# Side-chain replacements in a nanobody against ribosomal protein uL23

The target is the large ribosomal subunit protein uL23 from Thermoprotei.

Target sequence: MSVIRRFVLTEKALMLAEKENKITIIVDRSATKGVIKEQVEKLYGVKVEKVNTLITSRGEKKAIVKLAKENNAFDLLSRLGLL

Starting nanobody, numbered sequentially: QVQLVESGGGLVQAGGSLRLSCAASGFTSSNYILHWYRQAPGKEREWVAAIIIKTGRTHYADSVKGRFTISRDNAKNTVYLQMNSLKPEDTAVYYCNVLLFYNGRPAEKYWGQGTQVTVSS

This is the structural model for those sequences.
Amino acid sequence: MSVIRRFVLTEKALMLAEKENKITIIVDRSATKGVIKEQVEKLYGVKVEKVNTLITSRGEKKAIVKLAKENNAFDLLSRLGLL
Amino acid sequence: QVQLVESGGGLVQAGGSLRLSCAASGFTSSNYILHWYRQAPGKEREWVAAIIIKTGRTHYADSVKGRFTISRDNAKNTVYLQMNSLKPEDTAVYYCNVLLFYNGRPAEKYWGQGTQVTVSS
Repeated sequence: MSVIRRFVLTEKALMLAEKENKITIIVDRSATKGVIKEQVEKLYGVKVEKVNTLITSRGEKKAIVKLAKENNAFDLLSRLGLL
Repeated sequence: QVQLVESGGGLVQAGGSLRLSCAASGFTSSNYILHWYRQAPGKEREWVAAIIIKTGRTHYADSVKGRFTISRDNAKNTVYLQMNSLKPEDTAVYYCNVLLFYNGRPAEKYWGQGTQVTVSS
């Protein structure tokens, strides 16, 4: 069972993807940074450099996931058909 | 009403070149991303290239980097895909796709009808 609920695809999230090589996702509230990293790497075939999480005002857990430099976040989102 | 019309497809020998066009009409905003996708018979649709119209930045799938170039003519509201060093593996129907943004959020996605590219060996 994946902890990844959905991608955030706002213009701000796309700017992070293009400028900082980060994807933005909503995950299960109970998901740890380690589990998020493992699942993103496994499901999307990428290497994750860093995961930052926060709880939104609506009570959802948002993860900002920086990909390693050999991967491109914008290109990943495009390959997944999300853009 | 938004319309996307692809053109420029055809039959070409391996090593050759084609230029595809995507003519967009029915909207005036420059806040969109235009993608090229392709689909070969019996295969899933795959992403090829993108241009972020607002900034002009371009992105390419690894399989086409260095061979394909996306460009635009804003005066004609047309985006081009220059395809060089074509291989039989590039044979597919090529689609353009537009993702419009409204108030900083993705709004609507539009697809063209596609143009056939056939690369003979």

All structures and binding effects here are computed, and however plausible, none has been measured.

## The surface around the target's Phe74 and Leu83

The first mutant, with tryptophan in place of the nanobody's Ile33 and asparagine in place of His59, is predicted to bind much more weakly than the starting design. Tryptophan extends Ile33's contact with the target's Phe74 to Leu14, Met15 and Glu18. Asparagine, however, keeps only the hydrogen bond to the target's Glu18, losing the one to Asp75 and the histidine's packing.

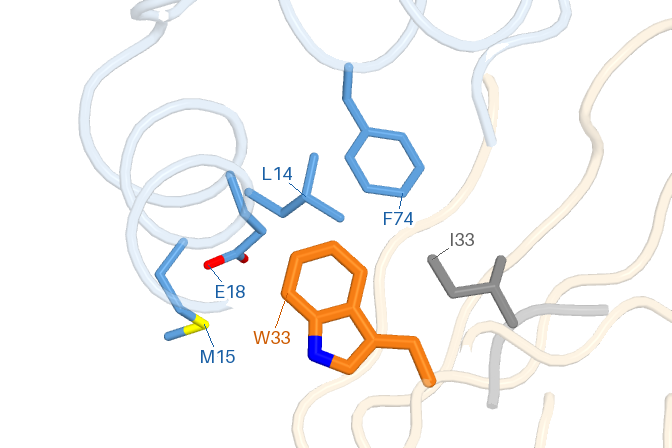
Tryptophan (orange) in place of Ile33 (gray), with the target's Leu14, Met15, Glu18 and Phe74 (blue). Here and below, any dashes link polar atoms that lie close in one sampled model; only those that persist from model to model count as bonds in the text.

Lysine in place of Arg57, tryptophan in place of His59 and tyrosine in place of Gly104 together score far below the start. No reliable binding pose emerges, so the new contacts are unknown. All three original residues engage target glutamates: Arg57 and His59 at Glu18, and Gly104, through backbone, at Glu11.

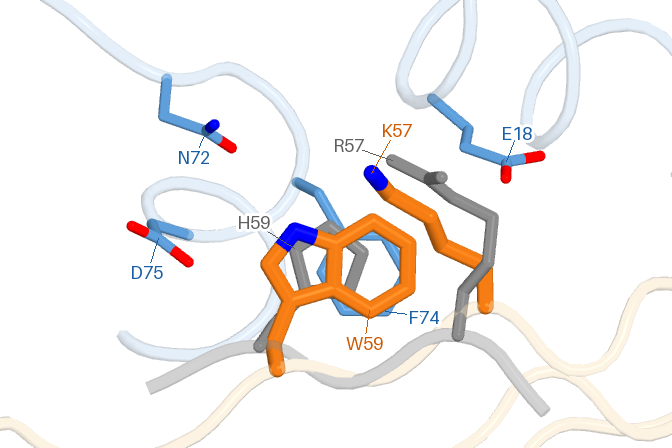
Tryptophan at 59 and lysine at 57, with the target's Glu18, Phe74 and Asp75.

With arginine in place of His35 and valine in place of Arg105, the modelled interaction gets weaker. Arg35 adds a hydrogen bond to the target's Leu83 backbone, but the nanobody's Lys109 loses its own, and valine only grazes the target's Thr10, where Arg105 packed.

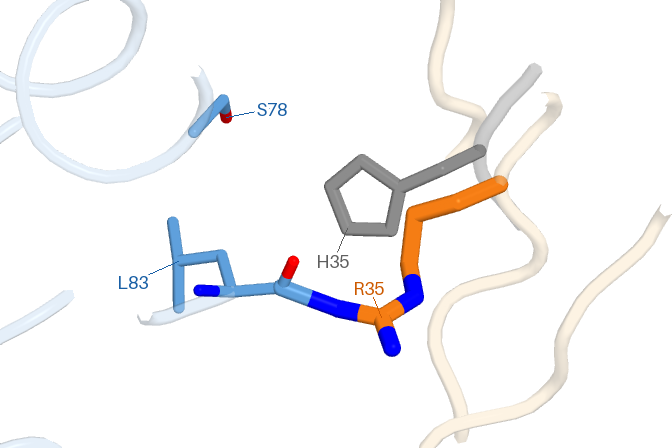
Arginine in place of His35, with the target's Ser78 and Leu83.

Tyrosine in place of Ile52, with arginine in place of Pro106, is predicted to weaken binding. Position 52 moves from the target's Phe74 to Glu18, and Arg106 abandons proline's contact with the target's Leu9. Two nonpolar contacts thus disappear, along with Gly104's backbone hydrogen bond.

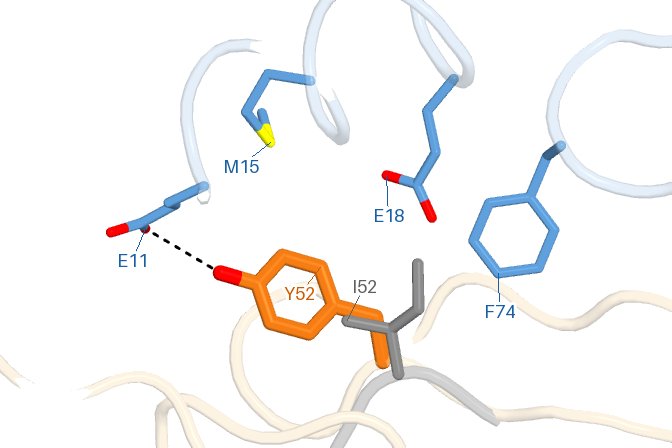
Tyrosine in place of Ile52, with the target's Glu11, Met15, Glu18 and Phe74.

A mutant with isoleucine in place of His35 and aspartate in place of Gly104 scores below the start. Isoleucine still rests against the target's Leu83, but position 104 loses its backbone bond to the target's Glu11, perhaps because the two acidic side chains repel.

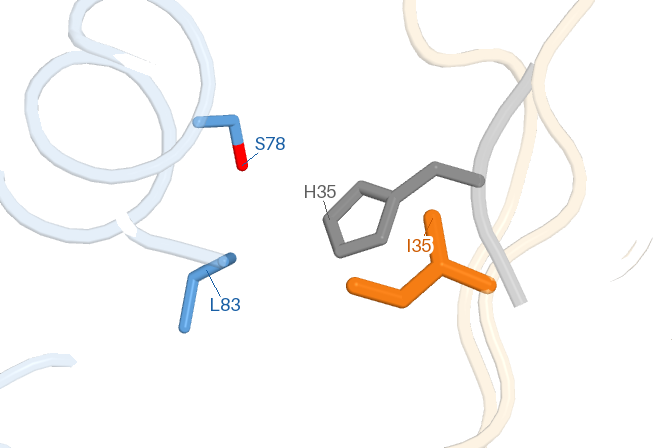
Isoleucine in place of His35, with the target's Ser78 and Leu83.

Phenylalanine in place of both Arg57 and His59 is predicted to weaken binding greatly, and leaves the pose uncertain. These rings can supply neither the original salt bridge to the target's Glu18 nor the hydrogen bonds to Glu18 and Asp75.

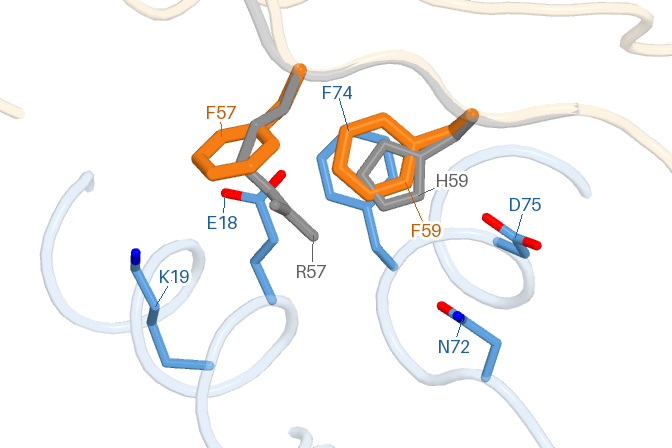
Phenylalanines at 57 and 59, overlaid on the earlier pose, with the target's Glu18, Phe74 and Asp75.

## The target's C-terminus and the nearby contacts

With arginine in place of Asn97 and glutamate in place of Arg105, the nanobody is predicted to bind more tightly and becomes the running best. Asn97 hardly reaches the target's Leu83, whereas the longer arginine hydrogen-bonds to its backbone as Lys109 lets go. A positive charge plausibly suits this chain terminus. Glu105 only brushes the target's Thr10, and its contribution is unresolved.

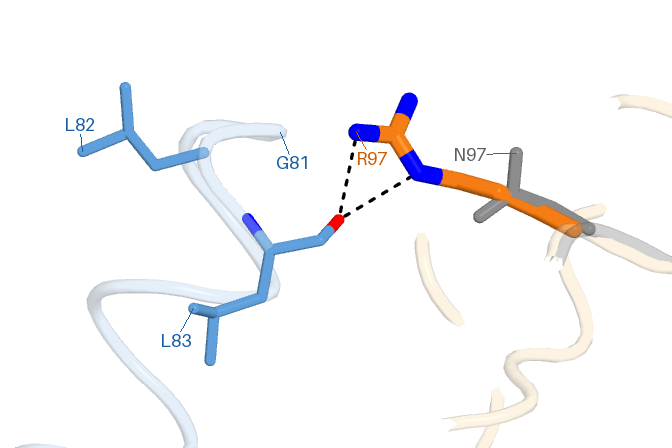
Arginine in place of Asn97, with the target's Gly81, Leu82 and Leu83.

Asparagine in place of Lys54 and leucine in place of His59 score far below the running best, without a dependable pose. Asparagine cannot reproduce Lys54's salt bridge to the target's Glu11, nor leucine the histidine's hydrogen bonds. Every mutant lacking His59 has fared badly, although each carries other replacements.

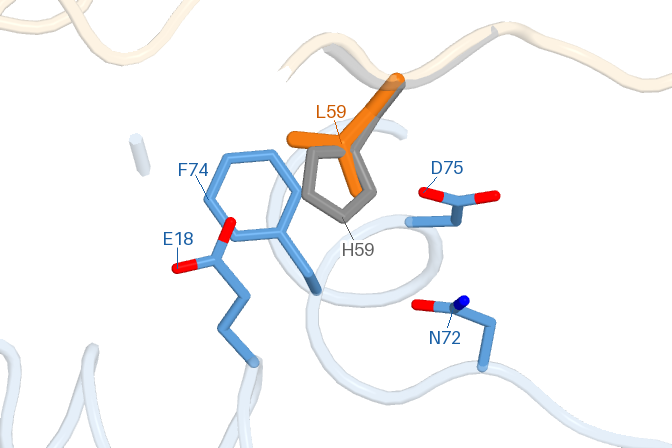
Leucine in place of His59, overlaid on the earlier pose, with the target's Glu18, Phe74 and Asp75.

Proline in place of Gly104, with aspartate in place of Pro106, leaves predicted binding about the same and is not kept. Proline preserves the backbone bond to the target's Glu11. Position 106 leaves the target's Leu9, a loss possibly offset by the nanobody's Phe101 reaching Thr10 and its Lys109 bonding to Leu82.

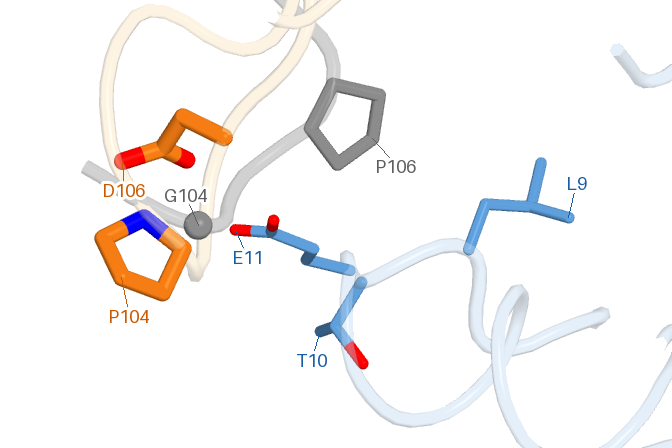
Proline at 104 and aspartate at 106, with the target's Leu9, Thr10 and Glu11.

The modelled interaction gets much weaker with glycine in place of Lys54, asparagine in place of Arg97 and valine in place of Leu99. Valine still meets the target's Leu83, but both positive side chains are gone, and with them the salt bridge to the target's Glu11 and Arg97's bond to the terminus.

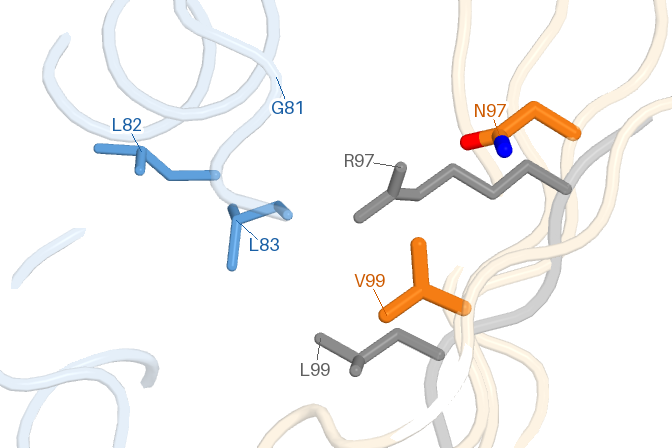
Asparagine at 97 and valine at 99, with the target's Gly81, Leu82 and Leu83.

Leucine in place of Ile33 and valine in place of Phe101 are predicted to weaken binding sharply. Leucine retains the contact with the target's Phe74, while valine keeps the target's Glu11 but falls short of Leu14. Uncovering that hydrophobic residue is a plausible cost.

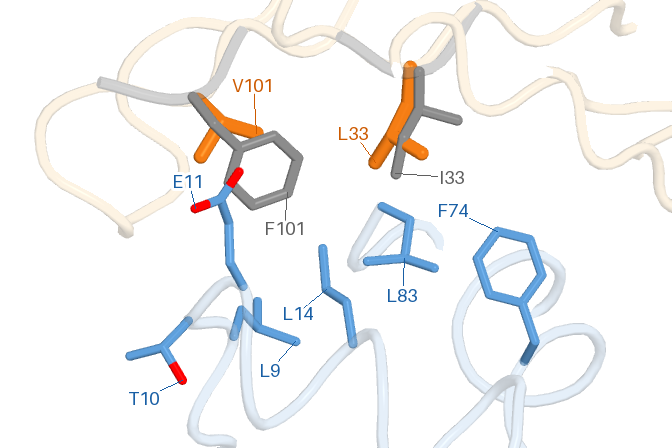
Valine at 101 and leucine at 33, with the target's Glu11, Leu14 and Phe74.

A mutant with threonine in place of Ile33 and arginine in place of both Gly104 and Lys109 scores below the running best. Arg109 gains a hydrogen bond to the target's Leu82 backbone, but the smaller, polar threonine no longer covers the target's Phe74, and position 104 loses its bond to Glu11.

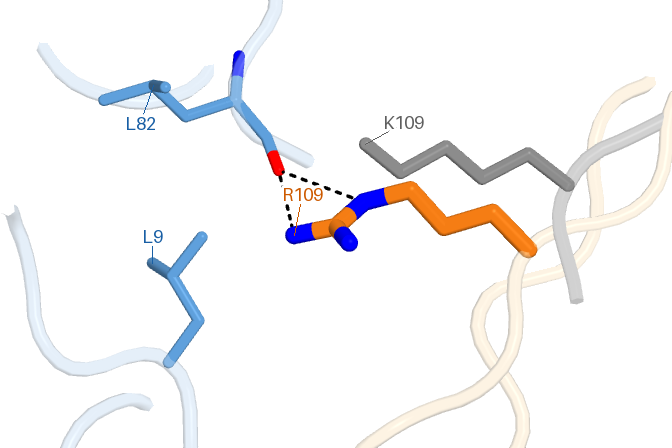
Arginine in place of Lys109, with the target's Leu9 and Leu82.

## CDR2 and the tip of CDR3

Aspartate in place of Gly56, with alanine in place of Pro106, is predicted to strengthen binding, and both are carried forward. Position 56 makes no lasting contact before or after. Alanine keeps the packing against the target's Leu9 and adds a backbone hydrogen bond to it, probably through the amide hydrogen that proline lacks.

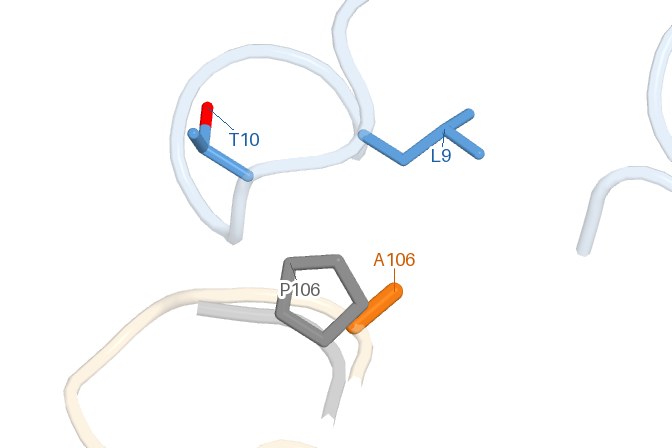
Alanine in place of Pro106, with the target's Leu9 and Thr10.

With valine in place of Ile52 and glycine in place of Glu105, the nanobody is predicted to bind more weakly. Valine keeps the target's Phe74 but loses Glu18. Gly105 leaves the target's Thr10, and its neighbours Gly104 and Ala106 both lose their backbone bonds, suggesting a looser loop.

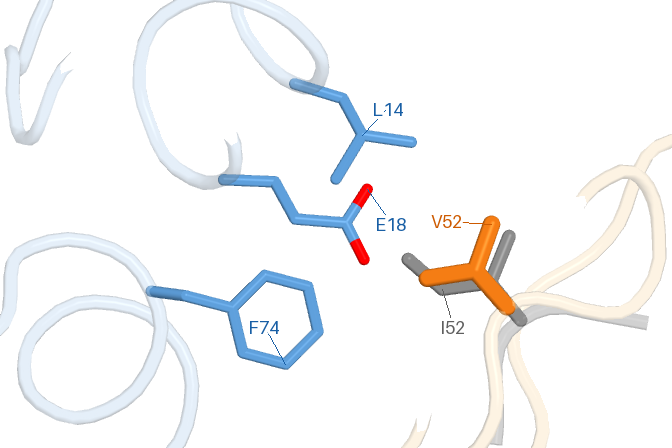
Valine in place of Ile52, with the target's Leu14, Glu18 and Phe74.

Lysine in place of Arg57 and proline in place of Ala106 score below the running best. Lysine maintains the salt bridge to the target's Glu18 and avoids arginine's close approach to Lys19. Proline forfeits the backbone bond to the target's Leu9, the likelier source of the decline.

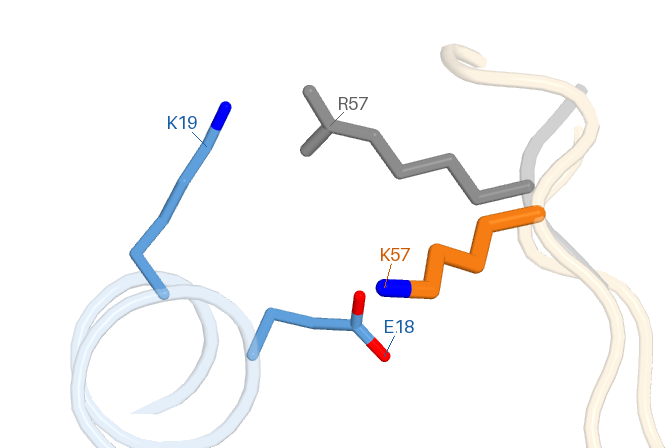
Lysine in place of Arg57, with the target's Glu18 and Lys19.

## CDR1 and the target's Glu11 and Glu18

Arginine in place of Asn31 and tyrosine in place of Ile33 are predicted to weaken binding greatly. Arginine turns a hydrogen bond with the target's Glu11 into a salt bridge, and tyrosine adds a hydrogen bond to Glu18 while still covering Leu14 and Phe74. The nanobody's Lys54 and His59 lose their bonds to those glutamates, though this hardly explains so large a fall.

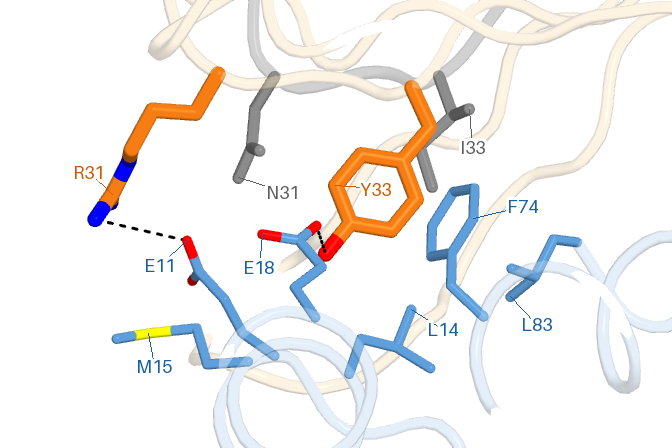
Tyrosine at 33 and arginine at 31, with the target's Glu11, Leu14, Glu18 and Phe74.

Arginine in place of Asn31 and tyrosine in place of Ile33, now with serine in place of Arg57, score above the running best, and all three are kept. Serine alone distinguishes this mutant from the previous one, yet makes no stable contact itself. With Arg57 gone from the target's Glu18 and Lys19, Arg31 bridges both Glu11 and Glu18, and Tyr33 also packs against Glu18 and Leu83. Arg57 probably competed with the new residues for Glu18.

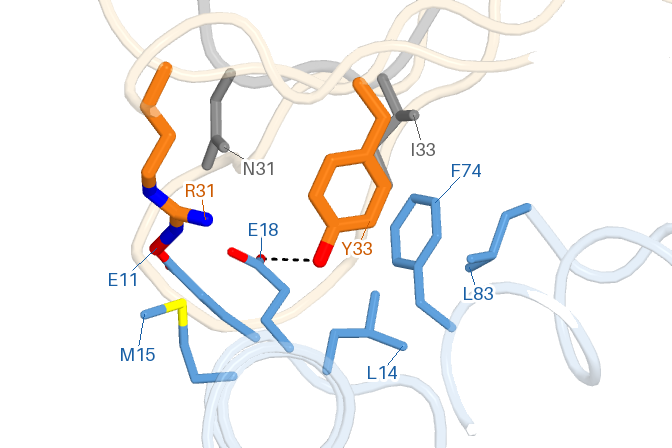
Tyrosine at 33 and arginine at 31 in the Ser57 mutant, with the target's Glu11, Glu18, Phe74 and Leu83.

With tyrosine in place of both Arg31 and Arg97, the modelled interaction gets far weaker. Tyr31 packs against the target's Glu11, Met15 and Glu18 and hydrogen-bonds to Glu18, but both salt bridges vanish. Tyr97 holds the target's Leu83 but loses the bond to Gly81. Neutral rings appear to be poor substitutes for charge at one or both sites.

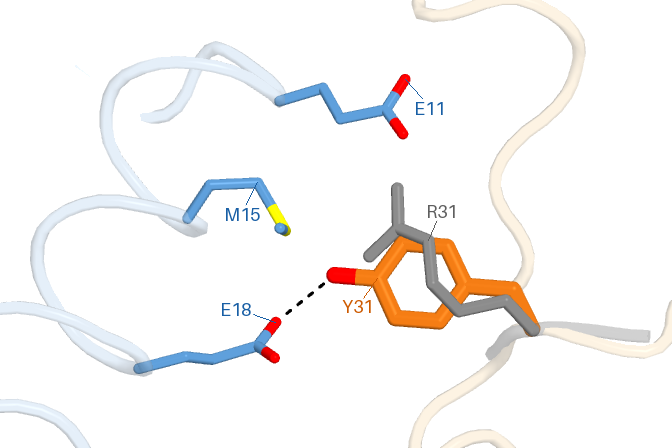
Tyrosine in place of Arg31, with the target's Glu11, Met15 and Glu18.

## What the target wants from a binder

The best design overall gains Arg31, Tyr33, Asp56, Ser57, Arg97, Glu105 and Ala106. It is predicted to bind much more tightly than the start, with a confidently modelled interface.

Final sequence: QVQLVESGGGLVQAGGSLRLSCAASGFTSSRYYLHWYRQAPGKEREWVAAIIIKTDSTHYADSVKGRFTISRDNAKNTVYLQMNSLKPEDTAVYYCRVLLFYNGEAAEKYWGQGTQVTVSS

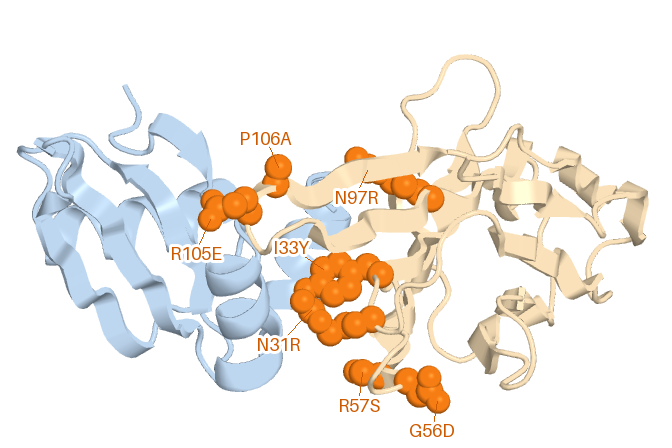
The final complex, with the target pale blue, the nanobody pale orange and the replaced side chains as orange spheres.

The predictions favor hydrophobic cover for the target's Leu14, Phe74 and Leu83, supplied by the nanobody's Tyr33, His35, Ile52, Leu99 and Phe101, with Trp47 lying across the target's Asp75, Ser78 and Arg79. Around this core they favor arginine at 31 for the target's Glu11 and Glu18, arginine at 97 for its terminal backbone, and His59, which both touches its Phe74 and hydrogen-bonds to its Asp75. Alanine is preferred to proline at 106, although its Leu9 contact is not evident in the final model.

Most replacements were tested in combination, so individual preferences remain inferences. The predictions argue against replacing His59, shrinking the side chains at 33, 52 or 101, removing the charges at 31 and 97, and keeping Arg57 once Arg31 and Tyr33 are present.